Designing an antibody against a NifU C-terminal domain

The surface covered by this antibody is an acidic helix with hydrophobic side chains among its charges, flanked by a loop and the end of a neighboring helix. It belongs to a NifU C-terminal domain-containing protein of the NIF iron-sulfur cluster assembly system, from Chloroflexota. The binder is an Fv, with heavy and light chains each numbered sequentially. All structures and binding effects here are computed, and only experiment could confirm them.

Target sequence: MREKVEEVLRKIRPSLGGTAVALIDFNEGIVKVKILTSSCAAGVPKDMALEILEDQLKEEVPEVKEVIAE

Starting design: VH: EVQLVESGGGVVQPGRSLRLSCAASGFTFDDFSMHWVRQAPGKGLEWVAVISYFDYATYYADSVKGRFTISRDNSKSTLYLQMNNLRAEDTAVYYCARRLSPRDVSAGGYLFALAYWGQGTLVTVSS VL: QSVLTQPPSVSAAPGQKVTISCSGSSSNIGRFAVSWYQQLPGTAPKLLIYDNNNRPSGIPDRFSGSKSGTSATLGITGLQTGDEADYYCGTYDSSRAGYVFGGGTKLTVL

Predicted starting complex, target first:
């Protein structure tokens, strides 16, 4: 399950334009991530990154119930 | 079936206000950022605003900043655009739009593909 | 003065091929996936191409997209009179923190 979540993170990262997402934990259907933005990089805002990540994870990893950010 | 229905358009004088609504059905409204896009008669598309799925962030085109407010009511599956201090150049058909989802397709880049559009509501600003 | 630059019009005969260009910058096309929209007369826009070169269900394969550097191109082969429409490119722009469209291209099939 963790491997599949990490695969999805790699898949969506190019569409985020420089906003990085790191997996912190996956427990009882809850995926916790850290959203990393750079003052020099102009990737998508945190809330948009979470939206696409949650949508993609729920489609590809049936065990995922919710995605939250630290 | 995803459906978006705009309402609230009409004729108003410059300087007045108008509020548009977009009733959404056929999807989980709470899970999507929602957009307003406008088109002046005989002109091209102009993106207006977006609101995140939890009402946490709003983003506006420079042409409407400070005058327009995008909002949503998830309990009613409804998107709003409050338009204040209207000008002649705000005359347009206003569309609401929803992004593409991975459930619709298997590729990335979904956030910035506007897959579903309403039929629009006309706002005319004239003296 | 659209953010993305498209030719105002293009034309070709039925059965021929056209391309429609969309020129942007490193803050938009150079960084984010490009979408294309078809707008038939009197109708709402319709998503034609997403993620630079993918077609949604129901879009025939004679429509194609590509992207290189800060420019994108829509290709249409086997032109039909029903293809007469306005065509728009669109993408996210990080310098504006918002979505942007091209000015639109009117396709005429002669």

At the start, the heavy chain lies along the target helix from Asp47 to Glu59, while the light chain covers the target's Gly17 and the loop around Val44. Each variant is built on the working design, the best so far, and compared with it.

We begin with heavy Tyr110 to Thr, and predicted binding persists about unchanged. In CDR-H3, the tyrosine packs on target Ile52 and hydrogen-bonds to target Gln56, whereas the shorter threonine only grazes Ile52. Those contacts seem to contribute little. With no gain, the working design keeps tyrosine.

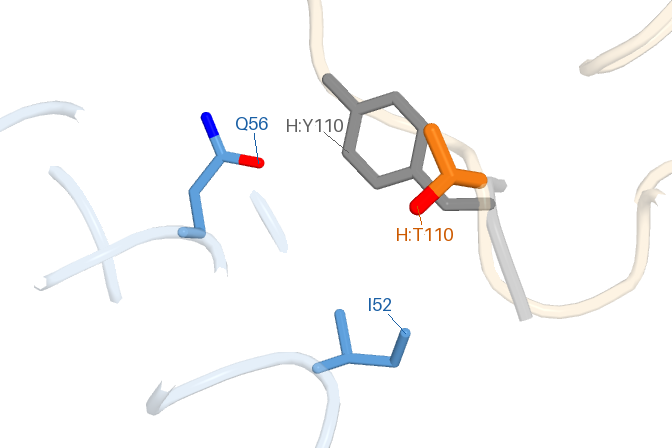
Heavy Tyr110 to Thr near target Ile52 and Gln56, with the old side chain gray, the new one orange and target residues blue. Throughout, dashed lines are the polar contacts of just the one model drawn; the text follows the consensus of the predictions, so the two can differ.

Next come heavy Asp31 to Asn and heavy Pro102 to Leu, and the expectation is that they weaken binding. Position 31, in CDR-H1, only brushes target Glu51 either way. In CDR-H3, proline rests against target Asp55, Gln56 and Glu59, and leucine loses Asp55. It may be too bulky to sit close to the helix, though the pair's effects cannot be separated. Neither is kept.

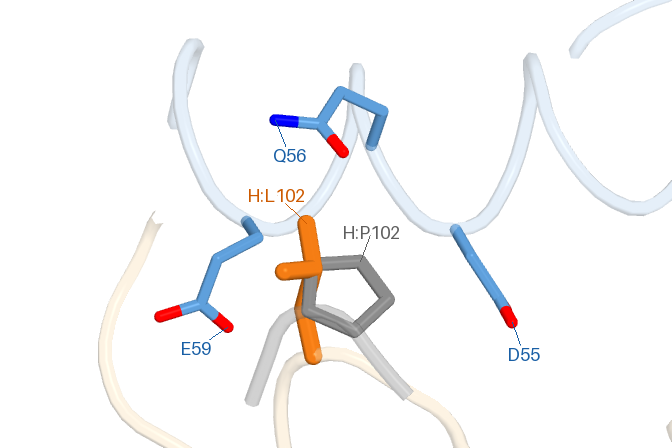
Heavy Pro102 to Leu beside target Asp55, Gln56 and Glu59.

All told, the variant with heavy Asp55 to Tyr and heavy Leu111 to Phe is predicted to bind more strongly. The CDR-H2 aspartate has no lasting contact, while tyrosine packs on target Asp47 and Leu50. In CDR-H3, phenylalanine keeps leucine's contact with target Met48 and extends to Glu51 and Ile52. Heavy Phe54 also gains packing on target Glu51. Covering more hydrophobic surface and shedding a negative charge near an acidic helix could both help. Both mutations enter the working design.

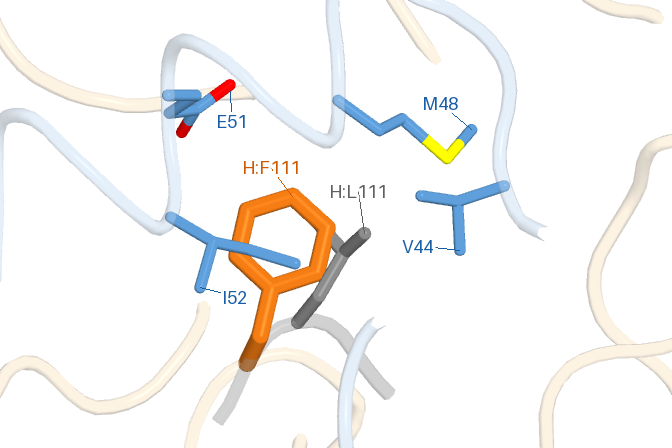
Heavy Leu111 to Phe among target Val44, Met48, Glu51 and Ile52.

For heavy Pro102 to Ala, the takeaway is that predicted binding improves. Alanine retains the packing on target Asp55, Gln56 and Glu59 and adds a backbone hydrogen bond to Asp55, which heavy Tyr110 now bonds to as well. Proline has no backbone NH to donate. Leucine has one but makes no such bond, so small size probably matters too. Alanine is carried forward.

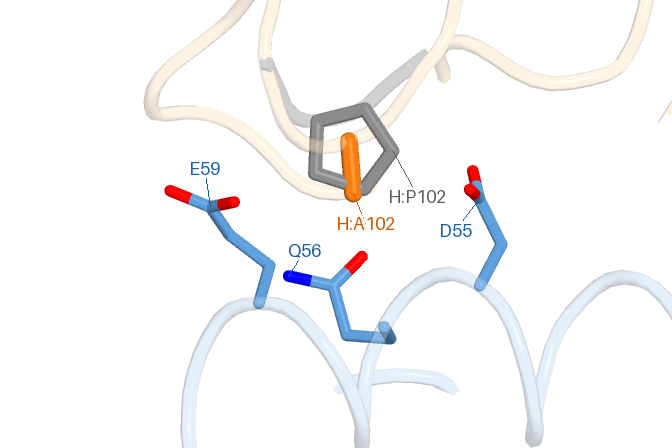
Heavy Pro102 to Ala beside target Asp55, Gln56 and Glu59.

With heavy Phe54 to Ile and heavy Phe111 to Ala, modelled binding deteriorates relative to the working design. In CDR-H2, isoleucine holds target Leu50 and Glu51 but gives up Asp47 and Glu54. Alanine at 111 keeps only target Ile52, releasing Met48 and Glu51. New contacts from heavy Tyr55 to target Asp47 and heavy Gly109 to target Ser15 apparently cannot offset the lost packing. Both phenylalanines stay.

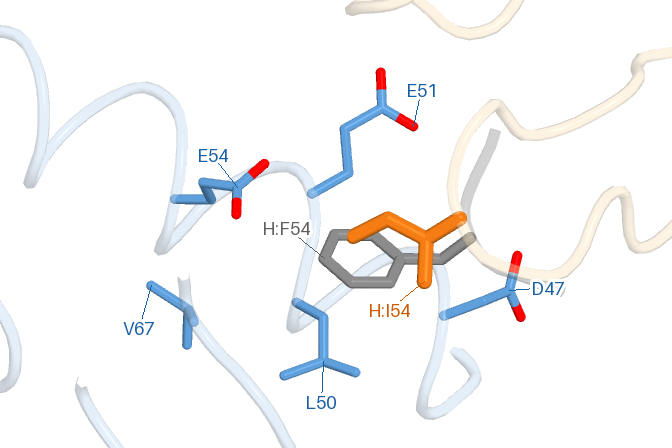
Heavy Phe54 to Ile with target Asp47, Leu50, Glu51, Glu54 and Val67.

The prediction for heavy Ser101 to Val with heavy Gly108 to Arg, both in CDR-H3, is that they weaken binding. Position 101 still barely reaches target Asp55, and position 108 keeps its backbone hydrogen bond to target Ser15. The contacts do not explain the loss, and the pair is dropped.

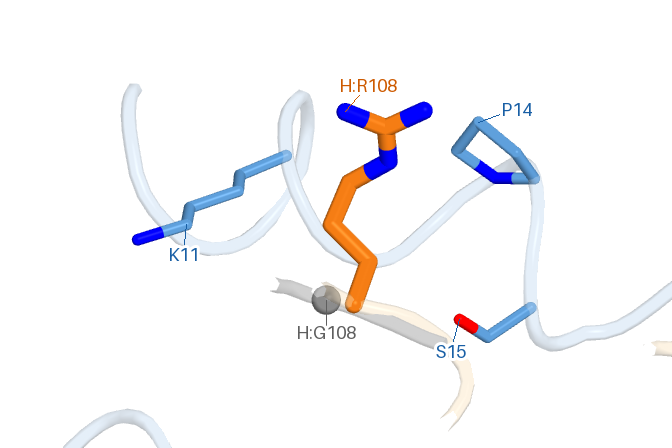
Heavy Gly108 to Arg near target Lys11, Pro14 and Ser15.

On balance, the heavy Ser101 to His variant is predicted to bind about as before. Where serine only skims target Asp55, histidine hydrogen-bonds to it and packs on both Asp55 and Glu59. Polar contacts must repay the cost of displacing water, which may be why these bring no clear gain. Serine remains.

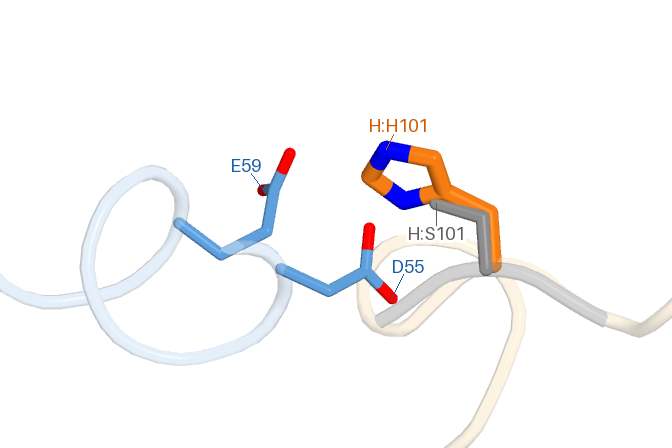
Heavy Ser101 to His beside target Asp55 and Glu59.

For heavy Ser33 to Asp with heavy Ser101 to Arg, the upshot is that predicted binding deteriorates sharply. In CDR-H1, Ser33 hydrogen-bonds to target Glu51 through both side chain and backbone. Aspartate keeps the backbone bond but presses a negative charge against that glutamate, and heavy Ser52 and Phe54 lose hold of target Asp47. Arginine at 101, like serine, hardly meets target Asp55. Repulsion at 33 is the likelier cause, though it is not tested alone. Both mutations are discarded.

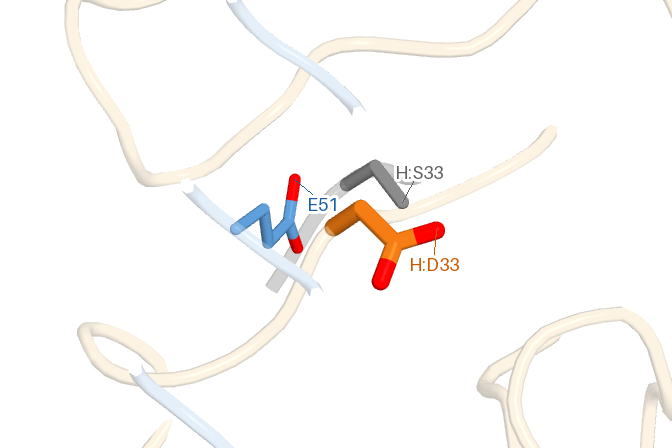
Heavy Ser33 to Asp next to target Glu51.

With light Ser94 to Leu, computed binding stays roughly level. The CDR-L3 serine packs on target Ala42 and hydrogen-bonds to its backbone. Leucine gives up the bond and packs on Ala42 and Gly43, while light Arg31 and Phe32 lose their respective contacts with those target residues. This looks like an even exchange, and serine stays.

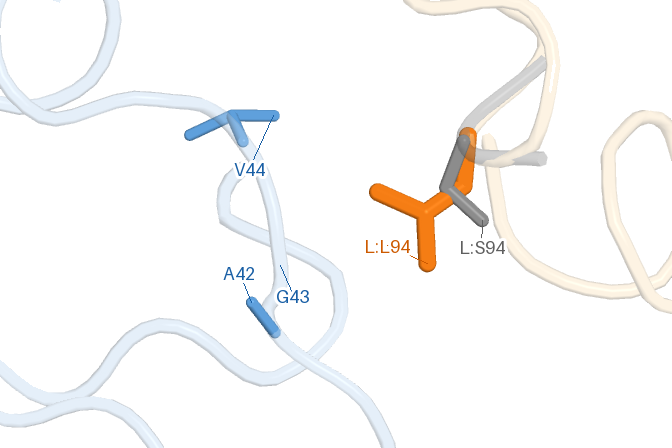
Light Ser94 to Leu by target Ala42, Gly43 and Val44.

Heavy Tyr53 to Trp and heavy Tyr59 to Trp, both in CDR-H2, are together expected to weaken binding. Tryptophan at 53 packs on target Glu51 and Glu54 but loses the hydrogen bond to Glu54. At 59 it keeps target Pro45 and Met48 but loses Asp47, hydrogen bond included. Neighboring heavy residues also shed contacts. Larger rings seem a poor substitute for hydroxyls that bond to these acids, and neither is adopted.

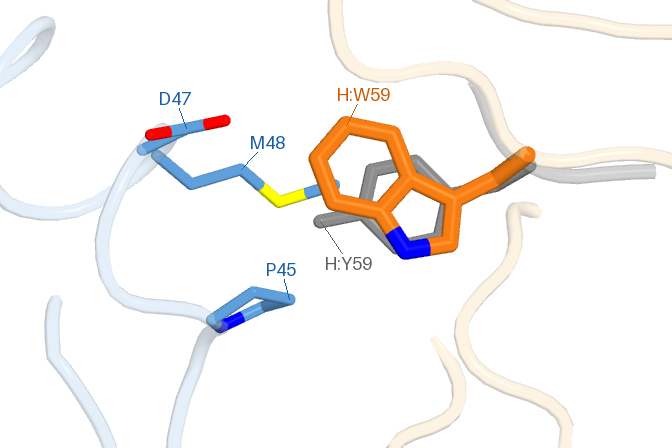
Heavy Tyr59 to Trp with target Pro45, Asp47 and Met48.

Overall, the variant with heavy Tyr53 to Lys and heavy Gly109 to Ile is predicted to bind more strongly. Lysine replaces the hydrogen bond to target Glu54 with a salt bridge and makes a backbone bond to target Glu51. In CDR-H3, isoleucine packs on target Pro14 and Ser15, where glycine only brushed Ser15. Either change could be responsible, and the gain comes despite like charges meeting: heavy Lys53 near target Lys58, and heavy Asp31 near target Glu54. Both join the working design.

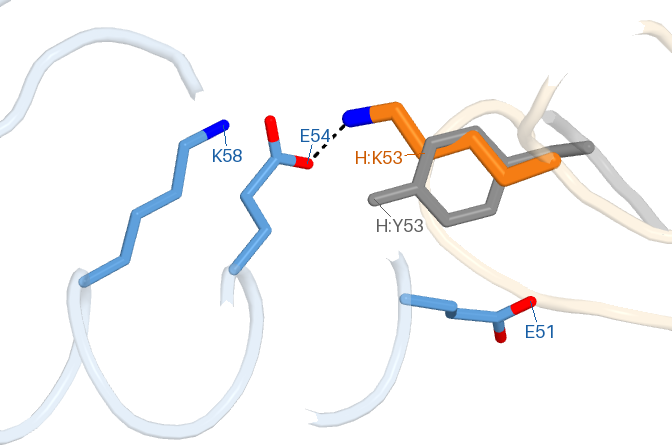
Heavy Tyr53 to Lys among target Glu51, Glu54 and Lys58.

The lesson of heavy Ser33 to Arg with heavy Tyr110 to His is that predicted binding holds steady. Arginine loses serine's side-chain bond to target Glu51, but forms a salt bridge with target Asp47 and packs on Met48 and Glu51. Histidine keeps the hydrogen bond to target Asp55 and loses Gln56. Heavy Tyr59 also lets go of target Pro45 and Met48, so gains and losses plausibly cancel. The working design is unchanged.

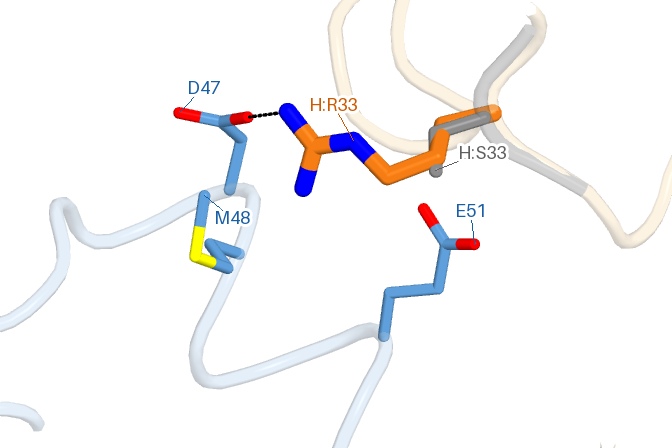
Heavy Ser33 to Arg among target Asp47, Met48 and Glu51.

With heavy Phe32 to Leu and heavy Tyr59 to Leu, modelled binding deteriorates. Position 32, in CDR-H1, scarcely touches the target in either form. Leucine at 59 loses the bond to target Asp47 and only grazes Pro45 and Met48, and heavy Ser52 and Phe54 lose packing on Asp47. As with tryptophan, the missing tyrosine contacts are a plausible cause, though a second mutation again clouds the reading. Neither is retained.

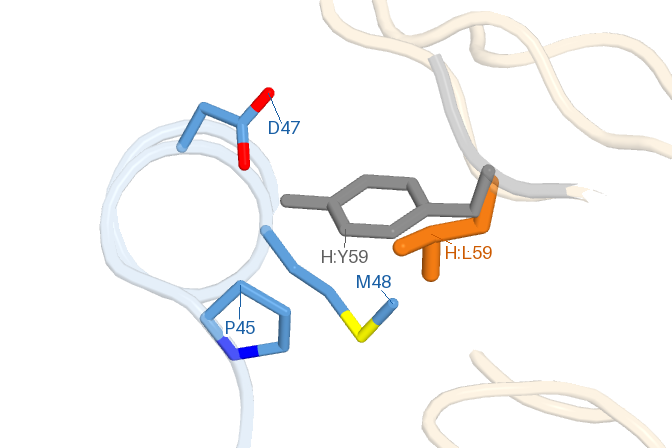
Heavy Tyr59 to Leu with target Pro45, Asp47 and Met48.

Heavy Arg103 to Lys is expected to leave binding about unchanged. The CDR-H3 arginine forms a salt bridge with target Glu59, which lysine hardly reaches. This bridge, at the end of the helix, seems to be worth little. Arginine stays.

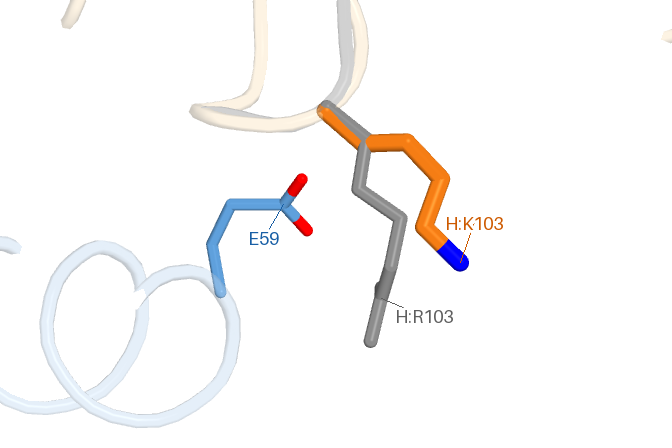
Heavy Arg103 to Lys near target Glu59.

Taken as a whole, the variant with light Phe32 to Tyr and light Tyr99 to Trp is predicted to bind no differently. In CDR-L1, tyrosine keeps target Gly17 and Val44 but loses Gly43, and light Arg31 slips off target Ala42. In CDR-L3, tryptophan turns a glancing contact with target Met48 into real packing. These shifts may offset each other, and the pair is set aside.

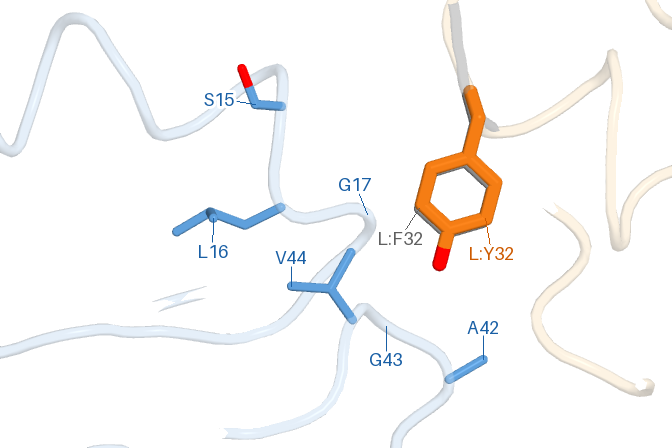
Light Phe32 to Tyr with target Ser15, Leu16, Gly17, Ala42, Gly43 and Val44.

For heavy Phe54 to Ile with heavy Tyr110 to Ala, the takeaway is that computed binding holds steady. Isoleucine keeps target Asp47, Leu50 and Glu51, losing only Glu54. Alanine makes no lasting contact, but heavy Arg99 and Ser101 gain contacts with target Asp55, perhaps compensating. Since isoleucine at 54 is tolerated here, its earlier setback more probably reflects the accompanying loss of heavy Phe111. Neither mutation is carried forward.

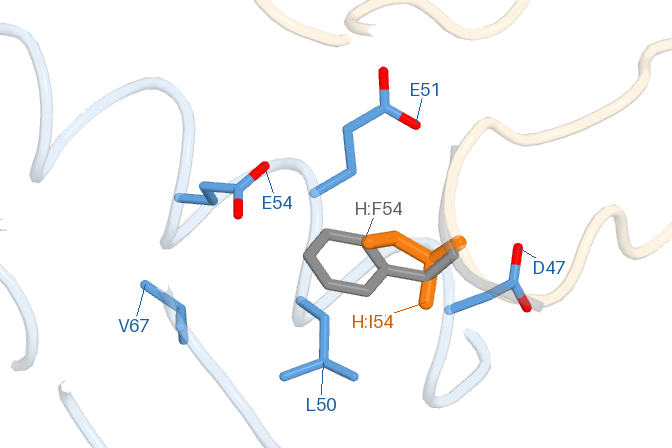
Heavy Phe54 to Ile with target Asp47, Leu50, Glu51, Glu54 and Val67.

With heavy Ala57 to Arg and heavy Ser101 to Arg, predicted binding persists much as it was. In CDR-H2, arginine packs on target Asp47 as alanine does, with no salt bridge, and position 101 still only skims target Asp55. Positive charge without a partner seems to buy little. The result also points toward heavy Asp33 as the source of the earlier sharp drop. The working design stands.

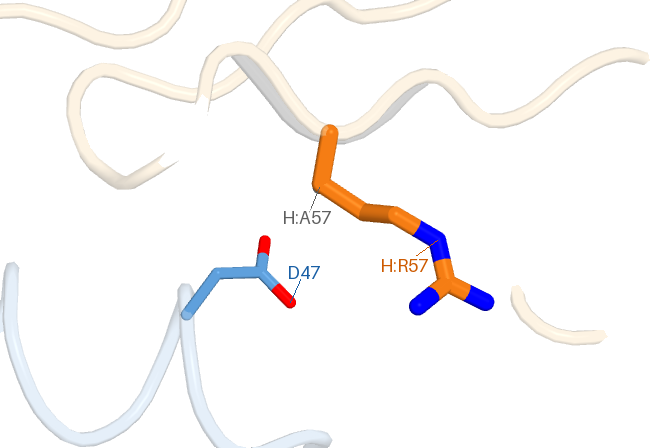
Heavy Ala57 to Arg next to target Asp47.

The best design therefore carries five heavy-chain mutations: Tyr53 to Lys, Asp55 to Tyr, Pro102 to Ala, Gly109 to Ile and Leu111 to Phe. It is predicted to bind far better than the starting design, with a confidently modelled interface.

Final design: VH: EVQLVESGGGVVQPGRSLRLSCAASGFTFDDFSMHWVRQAPGKGLEWVAVISKFYYATYYADSVKGRFTISRDNSKSTLYLQMNNLRAEDTAVYYCARRLSARDVSAGIYFFALAYWGQGTLVTVSS VL: QSVLTQPPSVSAAPGQKVTISCSGSSSNIGRFAVSWYQQLPGTAPKLLIYDNNNRPSGIPDRFSGSKSGTSATLGITGLQTGDEADYYCGTYDSSRAGYVFGGGTKLTVL

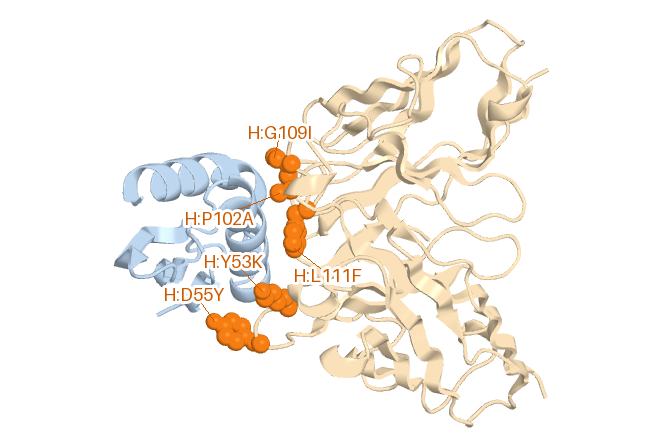
The final complex, with the target pale blue, the binder pale orange and the side chains that differ from the start as orange spheres.

The predictions favor a binder that meets the target's acidic helix with hydrogen-bond donors and well-placed positive charges. Heavy Ser33 and Arg99 engage target Glu51, heavy Lys53 pairs with target Glu54, and heavy Tyr59 bonds to target Asp47. Heavy position 102 is best small, with a backbone NH available to target Asp55, the only gain traced to a single mutation.

They also favor hydrophobic cover between the charges: heavy Phe111 over target Met48 and Ile52, heavy Tyr55 and a sizeable nonpolar residue at 54 over target Leu50, and heavy Ile109 against target Pro14. Light Phe32 and Tyr92 cover target Val44. Heavy positions 103 and 110 and light position 94 appear forgiving. The predictions argue against an acid facing target Glu51, shrinking heavy Phe111, replacing heavy Tyr59 or adding bulk at heavy 102, although each of these warnings rests on paired mutations.